# Mutating a minibinder against a Spo0A C-terminal domain protein

The target was the sporulation initiation factor Spo0A C-terminal domain-containing protein from Fournierella sp.

Target sequence: MNEQTYEQQLDRMLAELSVSKRLFGYPMLRRAVLLVAERPALIGAVTKELYPLVAAEFGMVPHQVEGAIRRALVSAWEKGDKMVQKVYFDHTISEKRGRPTNSEFIADLAERLRSGRVF

Starting binder sequence: MKLEKIKKELKEFGIDIENISEEKLLKKLKKVDFLNLDDFFDYIQIFKTFMRAYENKTFKSKEAKELYEEFAEDFKEEFIEKIEKILKLQ

This is the structural model for those sequences.
């Protein structure tokens, strides 16, 4: 896998979705997506495997990773372009559901990297 | 987590919130995307962990090192700005 290519695509997608580089969750989310793109099975074990892997890399504990990512996504969803959000998450978004979960966000971006489909 | 732990942690950064009630602090925190006091305490702990690793050059991975070193000033500014925003809310 060419991680430089995935990293460039991911940084573009995060910018389009208005995920701020000034937030601690940005590097953690970025790493979580890259890990799932490399090992898709991790999306089925987010709490038991994915978050611990990310936490170890940043010297944190798994619940801190969850919180940092969540706060970054909440900010991005509130500030971001609604049309862009609809393009990325059109089949997972409903008026009742609102913002995707951490897992849904990570899974979608990782799948876009693997399929080569970018907004 | 209790309000007293948060006051103690913020005091280490030179920030004094001795006269705020738990209810008022929680109300302010929800305006800036924190779920509760524990969520805010975690946010402070993340910043402390980052600062410790940054100052001592003890990052756990090359990826963490590269990203945190590149954006260290942005992280510091964001942390301070967020705290100041909370303290200024009614």
């Amino acid at each position: 896998m060419n991680e430089q290519t995935y990293e460039q695509q991911l940084d573009r997608m995060l910018a389009e979705l208005s995920v701020s580089k000034r937030l601690f969750g940005y590097p953690m989310l970025r790493r979580a997506v890259l890990l799932v793109a490399e090992r898709p099975a991790l999306i089925g074990a987010v709490t038991k495997e994915l978050y611990p892997l990310v936490a170890a890399e940043f010297g944190m504990v798994p619940h801190q990773v969850e919180g940092a990512i969540r706060r970054a996504l909440v900010s991005a969803w509130e500030k971001g372009d609604k049309m862009v959000q609809k393009v990325y998450f059109d089949h997972t978004i409903s008026e009742k559901r609102g913002r995707p979960t951490n897992s849904e966000f990570i899974a979608d971006l990782a799948e876009r990297l693997r399929s080569g489909r970018v907004f | 987590m209790k309000l007293e732990k948060i006051k103690k942690e913020l005091k280490e950064f030179g920030i004094d919130i001795e006269n705020i009630s738990e209810e008022k602090l929680l109300k302010k925190l929800k305006k800036v995307d924190f779920l509760n006091l524990d969520d805010f305490f975690d946010y402070i702990q993340i910043f402390k962990t980052f600062m410790r690793a940054y100052e001592n050059k003890t990052f756990k991975s090359k990826e963490a090192k590269e990203l945190y070193e590149e954006f260290a000033e942005d992280f510091k500014e964001e942390f301070i700005e967020k705290i100041e925003k909370i303290l200024k809310l009614q």

All structures and binding changes here came from a computational model's assessment of each variant's interface, not from measurements.

## E12->K

The first mutant, E12->K, was a poorer predicted binder than the starting design, which remained the parent sequence, the base for further mutations until something improved on it. Neither side chain at this position in binder helix 1 made steady contact with the target, so the contacts did not explain the cost of reversing the charge.

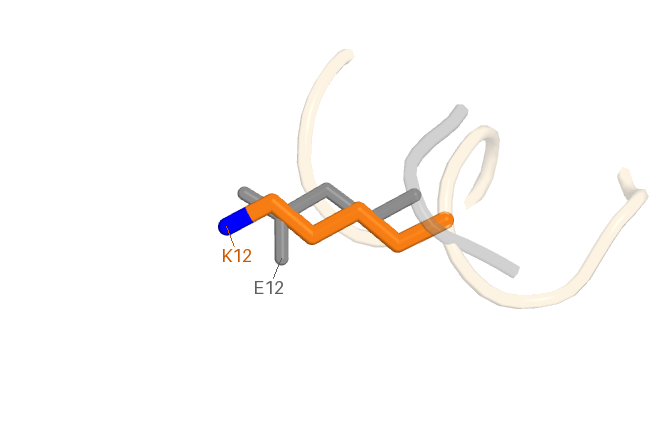
E12->K, with the old side chain gray, the new one orange, and no target residue near enough to be drawn in blue. In every panel, a dashed line is a polar contact in that particular model; the text follows the consensus of the predictions, so the two can differ.

## E77->Q

E77->Q left predicted binding about the same. In helix 5, glutamate and glutamine alike only grazed target R22, suggesting that this negative charge contributed little.

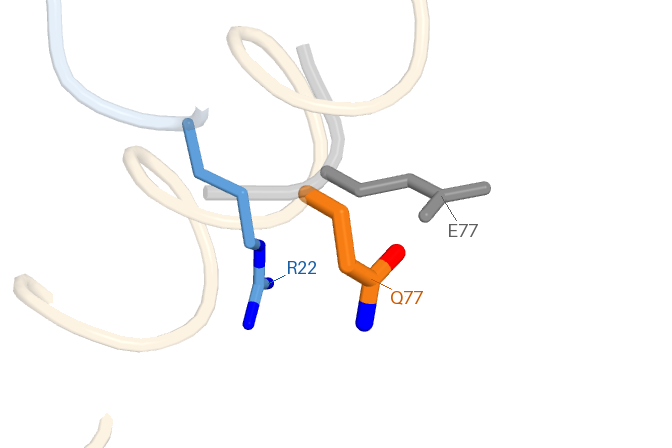
E77->Q beside target R22.

## F75->W

F75->W made a poorer predicted binder. F75, in helix 5, lay against target R22, L23, F24 and P27. Tryptophan kept those contacts and added a hydrogen bond to the backbone of target K21. Despite further gains elsewhere, binder S61 lost target E57 and binder Y68 lost target F58, so the larger ring may have shifted the overall fit.

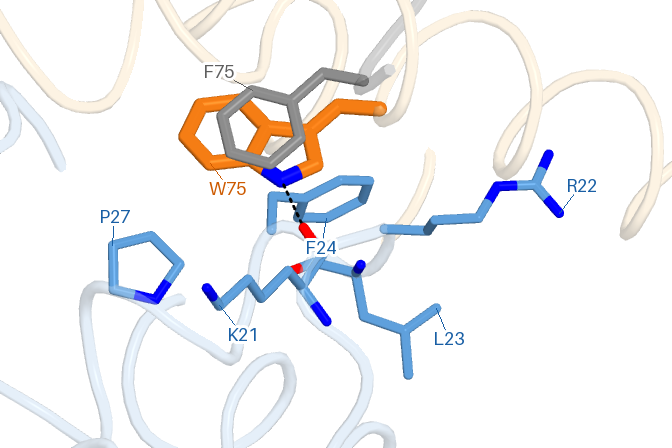
F75->W with target K21, R22, L23, F24 and P27.

## F34->S

The F34->S mutant was a much poorer predicted binder. From a binder loop, F34 had rested against target R71, whereas serine found no steady partner. Its neighbors D33 and L35 also lost target V74 and R70, respectively. The aromatic ring probably both covered the arginine and positioned the loop.

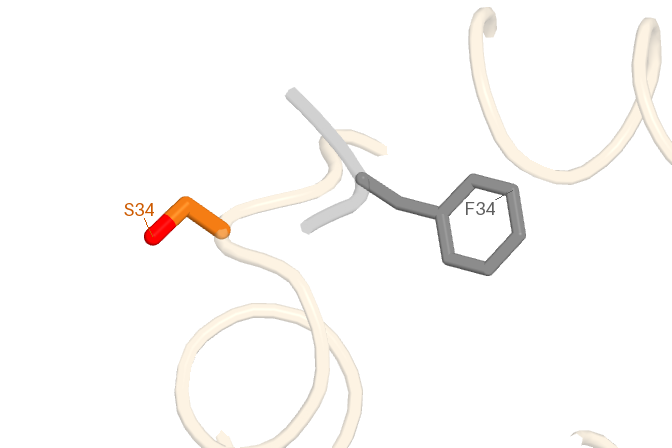
F34->S, with the old binder laid onto the new pose and no target residue close enough to draw.

## D39->F

With D39->F, the design became a far poorer predicted binder. D39, in helix 3, had formed salt bridges with target R70 and R71, and the mutant could not be placed reliably on the target. A bulky, uncharged ring was presumably a bad substitute for a carboxylate beside these positive charges.

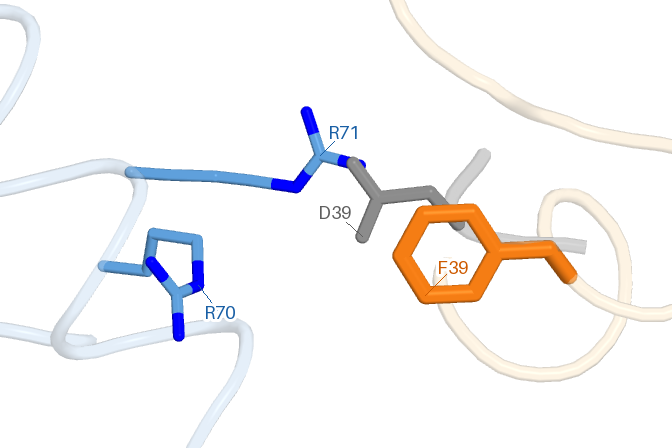
D39->F with target R70 and R71.

## E81->V

E81->V gave a predicted binder comparable to the parent sequence and was not kept. The salt bridge from this helix 5 position to target R22 disappeared, and valine made no steady contact in its place. This charge pair was apparently dispensable, as salt bridges exposed to water often are.

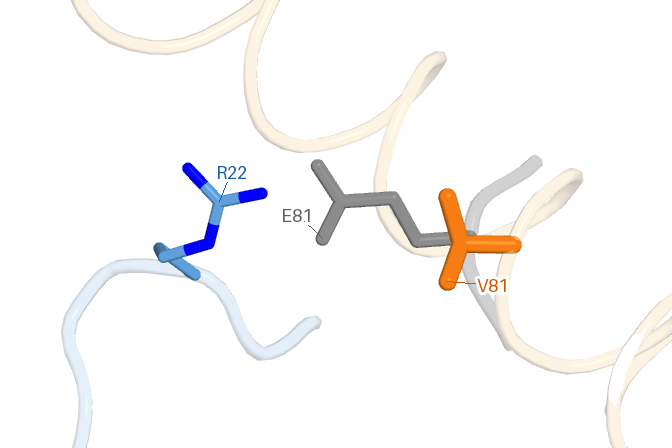
E81->V beside target R22.

## I46->W/Y68->K

Together, I46->W/Y68->K produced a much poorer predicted binder. I46, in helix 3, had nestled against target F24, M60 and Q64, while Y68, in helix 4, met target P27 and F58. The mutant's placement was uncertain. Crowding by tryptophan or a charge beside nonpolar residues could have been responsible, but neither mutation was tried alone.

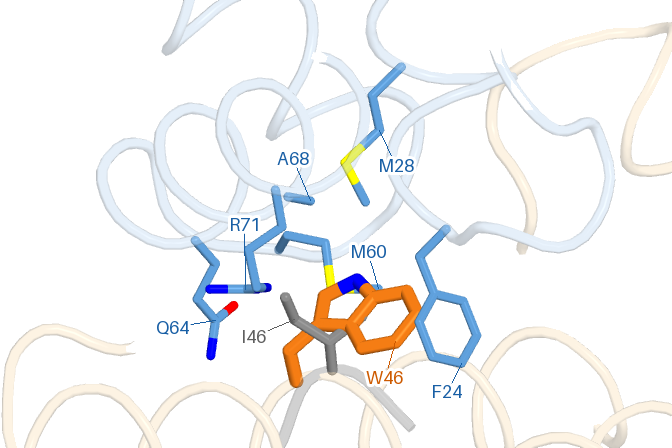
I46->W, with the variant laid onto the earlier design's pose, near target F24, M60 and Q64.

## T49->L

T49->L was a poorer predicted binder than the parent sequence. Both side chains touched target M60 from helix 3, and the mutant even gained contacts, including binder F50 with target M28 and F58. The contacts did not account for the decline, a reminder that more of them need not mean a better interface.

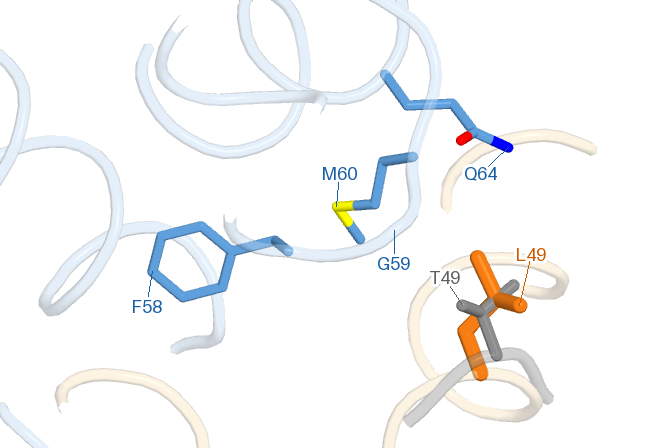
T49->L with target F58, G59, M60 and Q64.

## I46->P/L67->Y

A far poorer predicted binder resulted from I46->P/L67->Y. In the parent sequence, I46 sat against target F24, M60 and Q64, and L67 in helix 4 against target P27. No reliable binding arrangement emerged for the mutant. Proline may have distorted helix 3, or tyrosine may have been too large for its site.

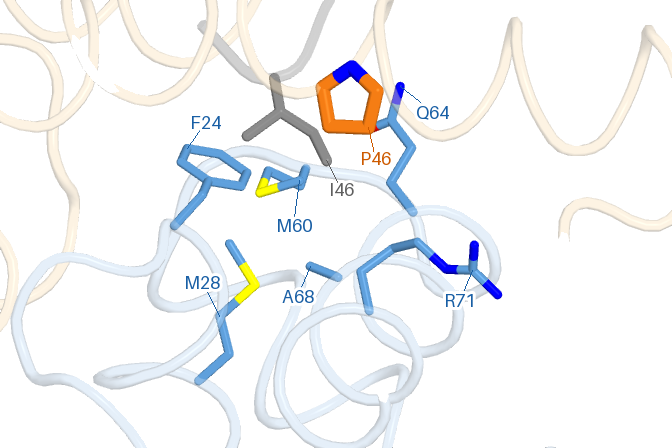
I46->P near target F24, M28, M60 and Q64.

## D33->L/L67->D

D33->L/L67->D gave a much poorer predicted binder. Loop residue D33 had touched target V74, and L67 target P27, but the mutant's contacts could not be established. Aspartate would be ill suited to that nonpolar proline ring, although the loop mutation might also have hurt.

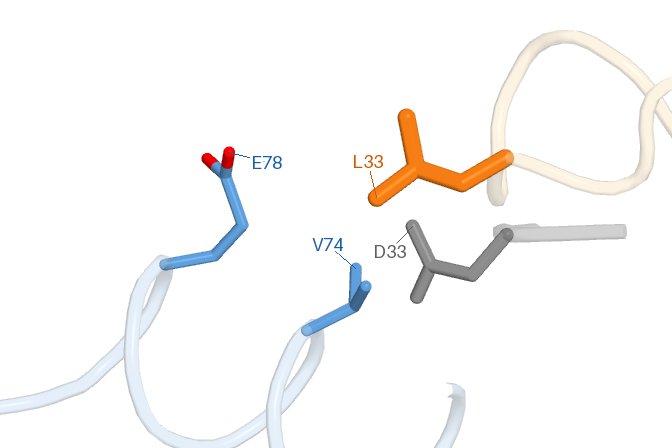
D33->L with target V74 and E78.

## A64->L/F71->L

Predicted binding was essentially unchanged by A64->L/F71->L, and neither mutation was retained. Leucine in helix 4 touched target F58 as alanine had, while the loop contact from position 71 to target K21 faded. Binder S61 lost target E57, but binder E63 also escaped the like charge of that residue, so small effects may have cancelled.

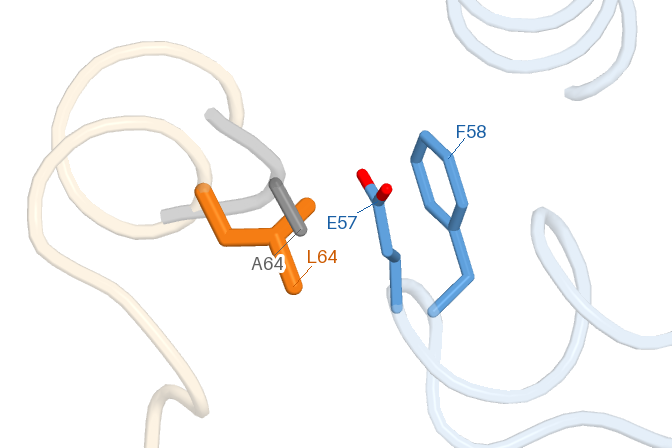
A64->L with target E57 and F58.

## L35->I/I46->L

L35->I/I46->L was neither a better nor a poorer predicted binder, so the parent sequence stood. Binder position 35 still met target R70, and position 46 still met target F24, M60 and Q64. Both swaps preserved size and hydrophobicity, which probably explained the tolerance.

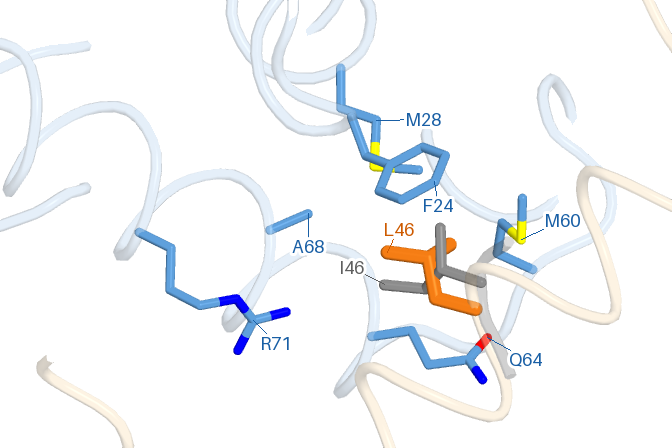
I46->L near target F24, M28, M60 and Q64.

## F50->N

F50->N turned the design into a far poorer predicted binder. F50, in helix 3, had leaned on target F24, and with asparagine the complex was no longer modelled with confidence. A small polar amide probably could not replace the hydrophobic contact between the aromatic side chains.

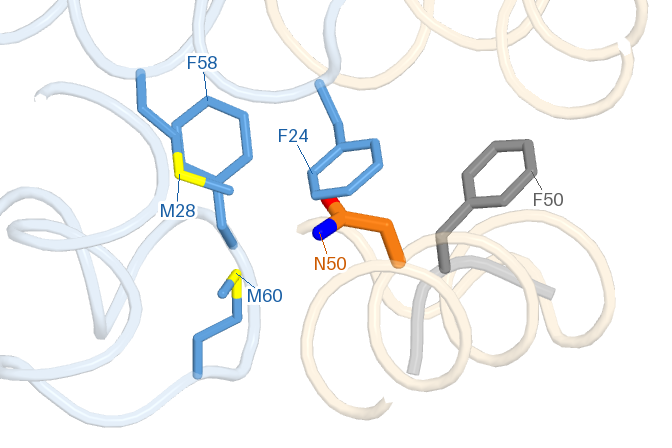
F50->N with target F24, M28, F58 and M60.

## F75->Q

The F75->Q mutant was a poorer predicted binder. Glutamine only brushed target R22 and F24 and gave up target L23 and P27, while binder Y43 also lost target F24. Since tryptophan had fallen short too, this site seemed to favor both the size and the nonpolar character of phenylalanine.

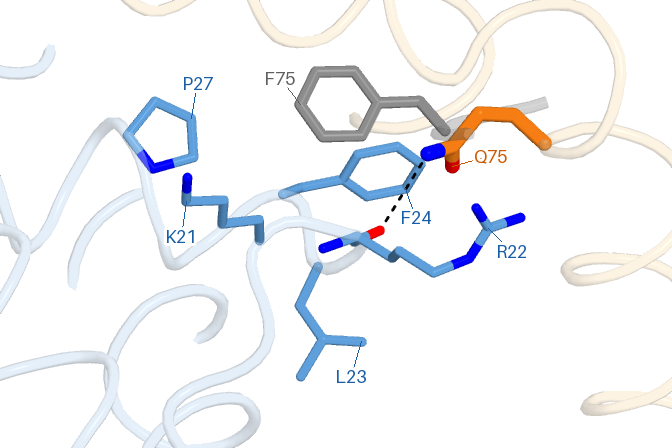
F75->Q with target K21, R22, L23, F24 and P27.

## D42->I/E78->D

Combining D42->I/E78->D yielded a poorer predicted binder. In helix 3, position 42 traded a hydrogen bond to target H63 for packing against target H63 and Q64. In helix 5, the shorter aspartate scarcely reached target R22 and L23, where glutamate had rested. Either loss could have mattered.

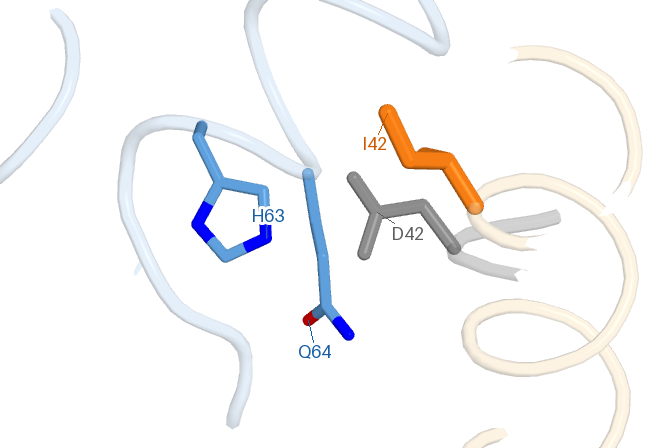
D42->I with target H63 and Q64.

## E78->P

E78->P made a much poorer predicted binder. Proline lost target L23 and kept only a faint contact with target R22. Nearby, binder D74 lost target R22, and binder F75 lost target R22 and L23. Lacking a backbone amide hydrogen, proline probably disturbed helix 5 and drew these neighbors off the target loop.

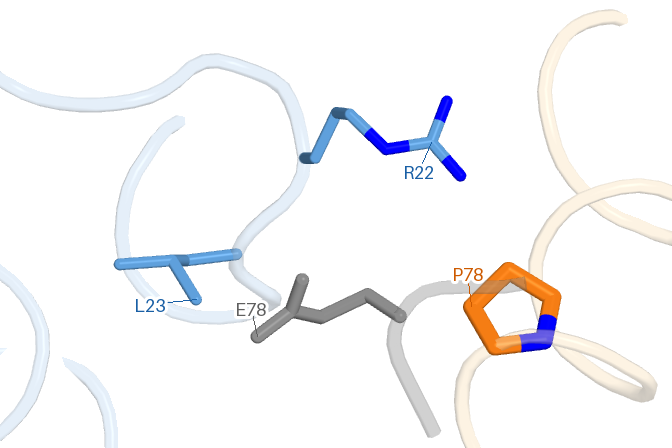
E78->P with target R22 and L23.

## I46->D/F47->D

The I46->D/F47->D mutant was a far poorer predicted binder. Both original helix 3 residues had touched target F24, with I46 also reaching target M60 and Q64, and the mutant had no dependable modelled position. Burying adjacent carboxylates against this largely nonpolar patch would probably cost them their water without supplying good partners.

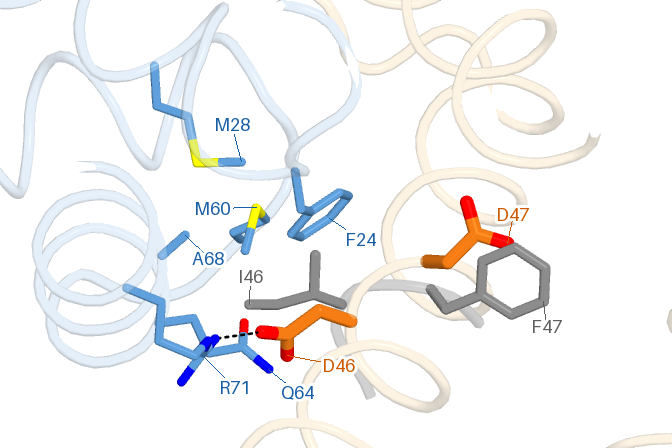
I46->D/F47->D near target F24, M28, M60 and Q64.

## K85->E

K85->E was a better predicted binder and became the parent sequence. Neither lysine nor glutamate at this helix 5 position touched the target steadily, so direct contacts did not explain the gain. A more negative binder may have better suited a site rich in arginine and lysine.

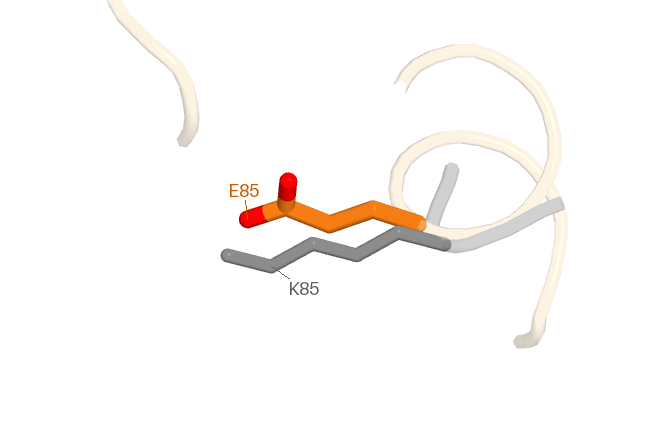
K85->E, with no target residue close enough to draw.

## I46->G/A53->H

Added to the new parent sequence, I46->G/A53->H gave a much better predicted binder, and both helix 3 mutations were kept. Glycine only skimmed target F24, M60 and Q64, where isoleucine had packed. A53 had lacked a steady partner, whereas histidine lay against target G59 and hydrogen bonded to its backbone.

Elsewhere, binder F50 reached target M28, binder V32 gained a backbone hydrogen bond to target R71, and binder D33 formed a salt bridge with target R99. D33 also left target V74 and the like charge of target E78, and binder L35 lost target R70. Less bulk at position 46 may have let the binder settle differently while histidine supplied an anchor, but neither mutation was tested separately.

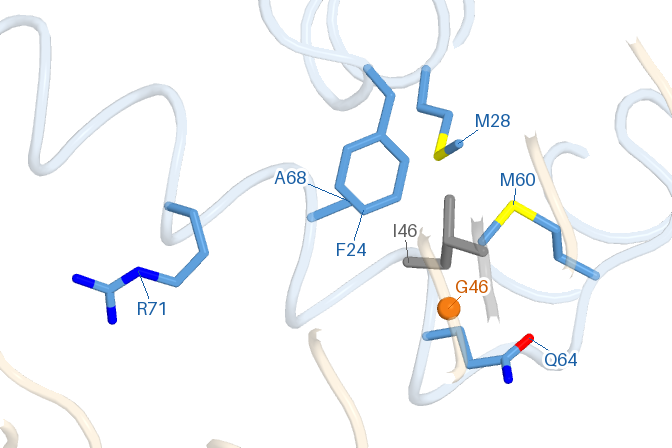
I46->G near target F24, M28, M60 and Q64.

## The final design and what the predictions favored

The best design carried I46->G/A53->H/K85->E and was a far better predicted binder than the start, with a confidently modelled interface.

Final sequence: MKLEKIKKELKEFGIDIENISEEKLLKKLKKVDFLNLDDFFDYIQGFKTFMRHYENKTFKSKEAKELYEEFAEDFKEEFIEKIEEILKLQ

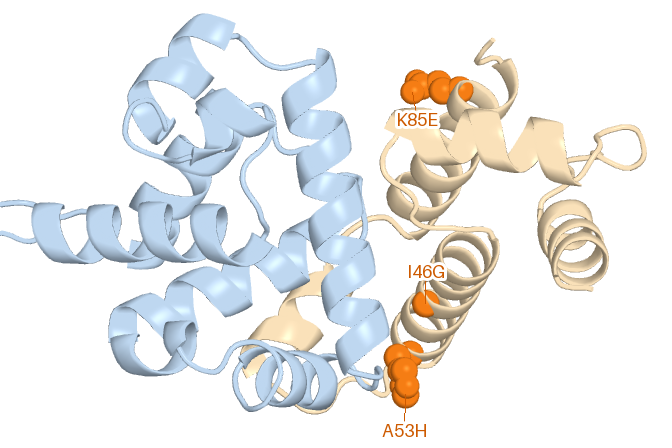
The whole final complex, with the target pale blue, the binder pale orange and side chains that differ from the start as orange spheres.

The predictions favored a nonpolar center around target F24, P27, M28 and M60. Binder Y43, F47, F50 and F75 all met target F24 in the final complex, and single mutations supported phenylalanine at positions 50 and 75. Nonpolar binder L67 covered target P27 and F58. Position 46 accepted leucine or glycine, while mutants with tryptophan, proline or aspartate there fared badly, though each came with a second mutation.

Around that center, the predictions favored binder F34 and an acidic D39 facing target R70 and R71, and glutamate at binder position 78 against target R22 and L23. Histidine at 53, reaching the backbone of target G59, was favored together with glycine at 46. Glutamate was preferred to lysine at 85, and in the final complex it formed a salt bridge with target K79.

The predictions argued against polar or charged replacements in the nonpolar center, proline in the contacting helices, and loss of the ring at binder position 34 or the carboxylate at 39. Extra bulk at 49 or 75 was also disfavored, even when it added contacts.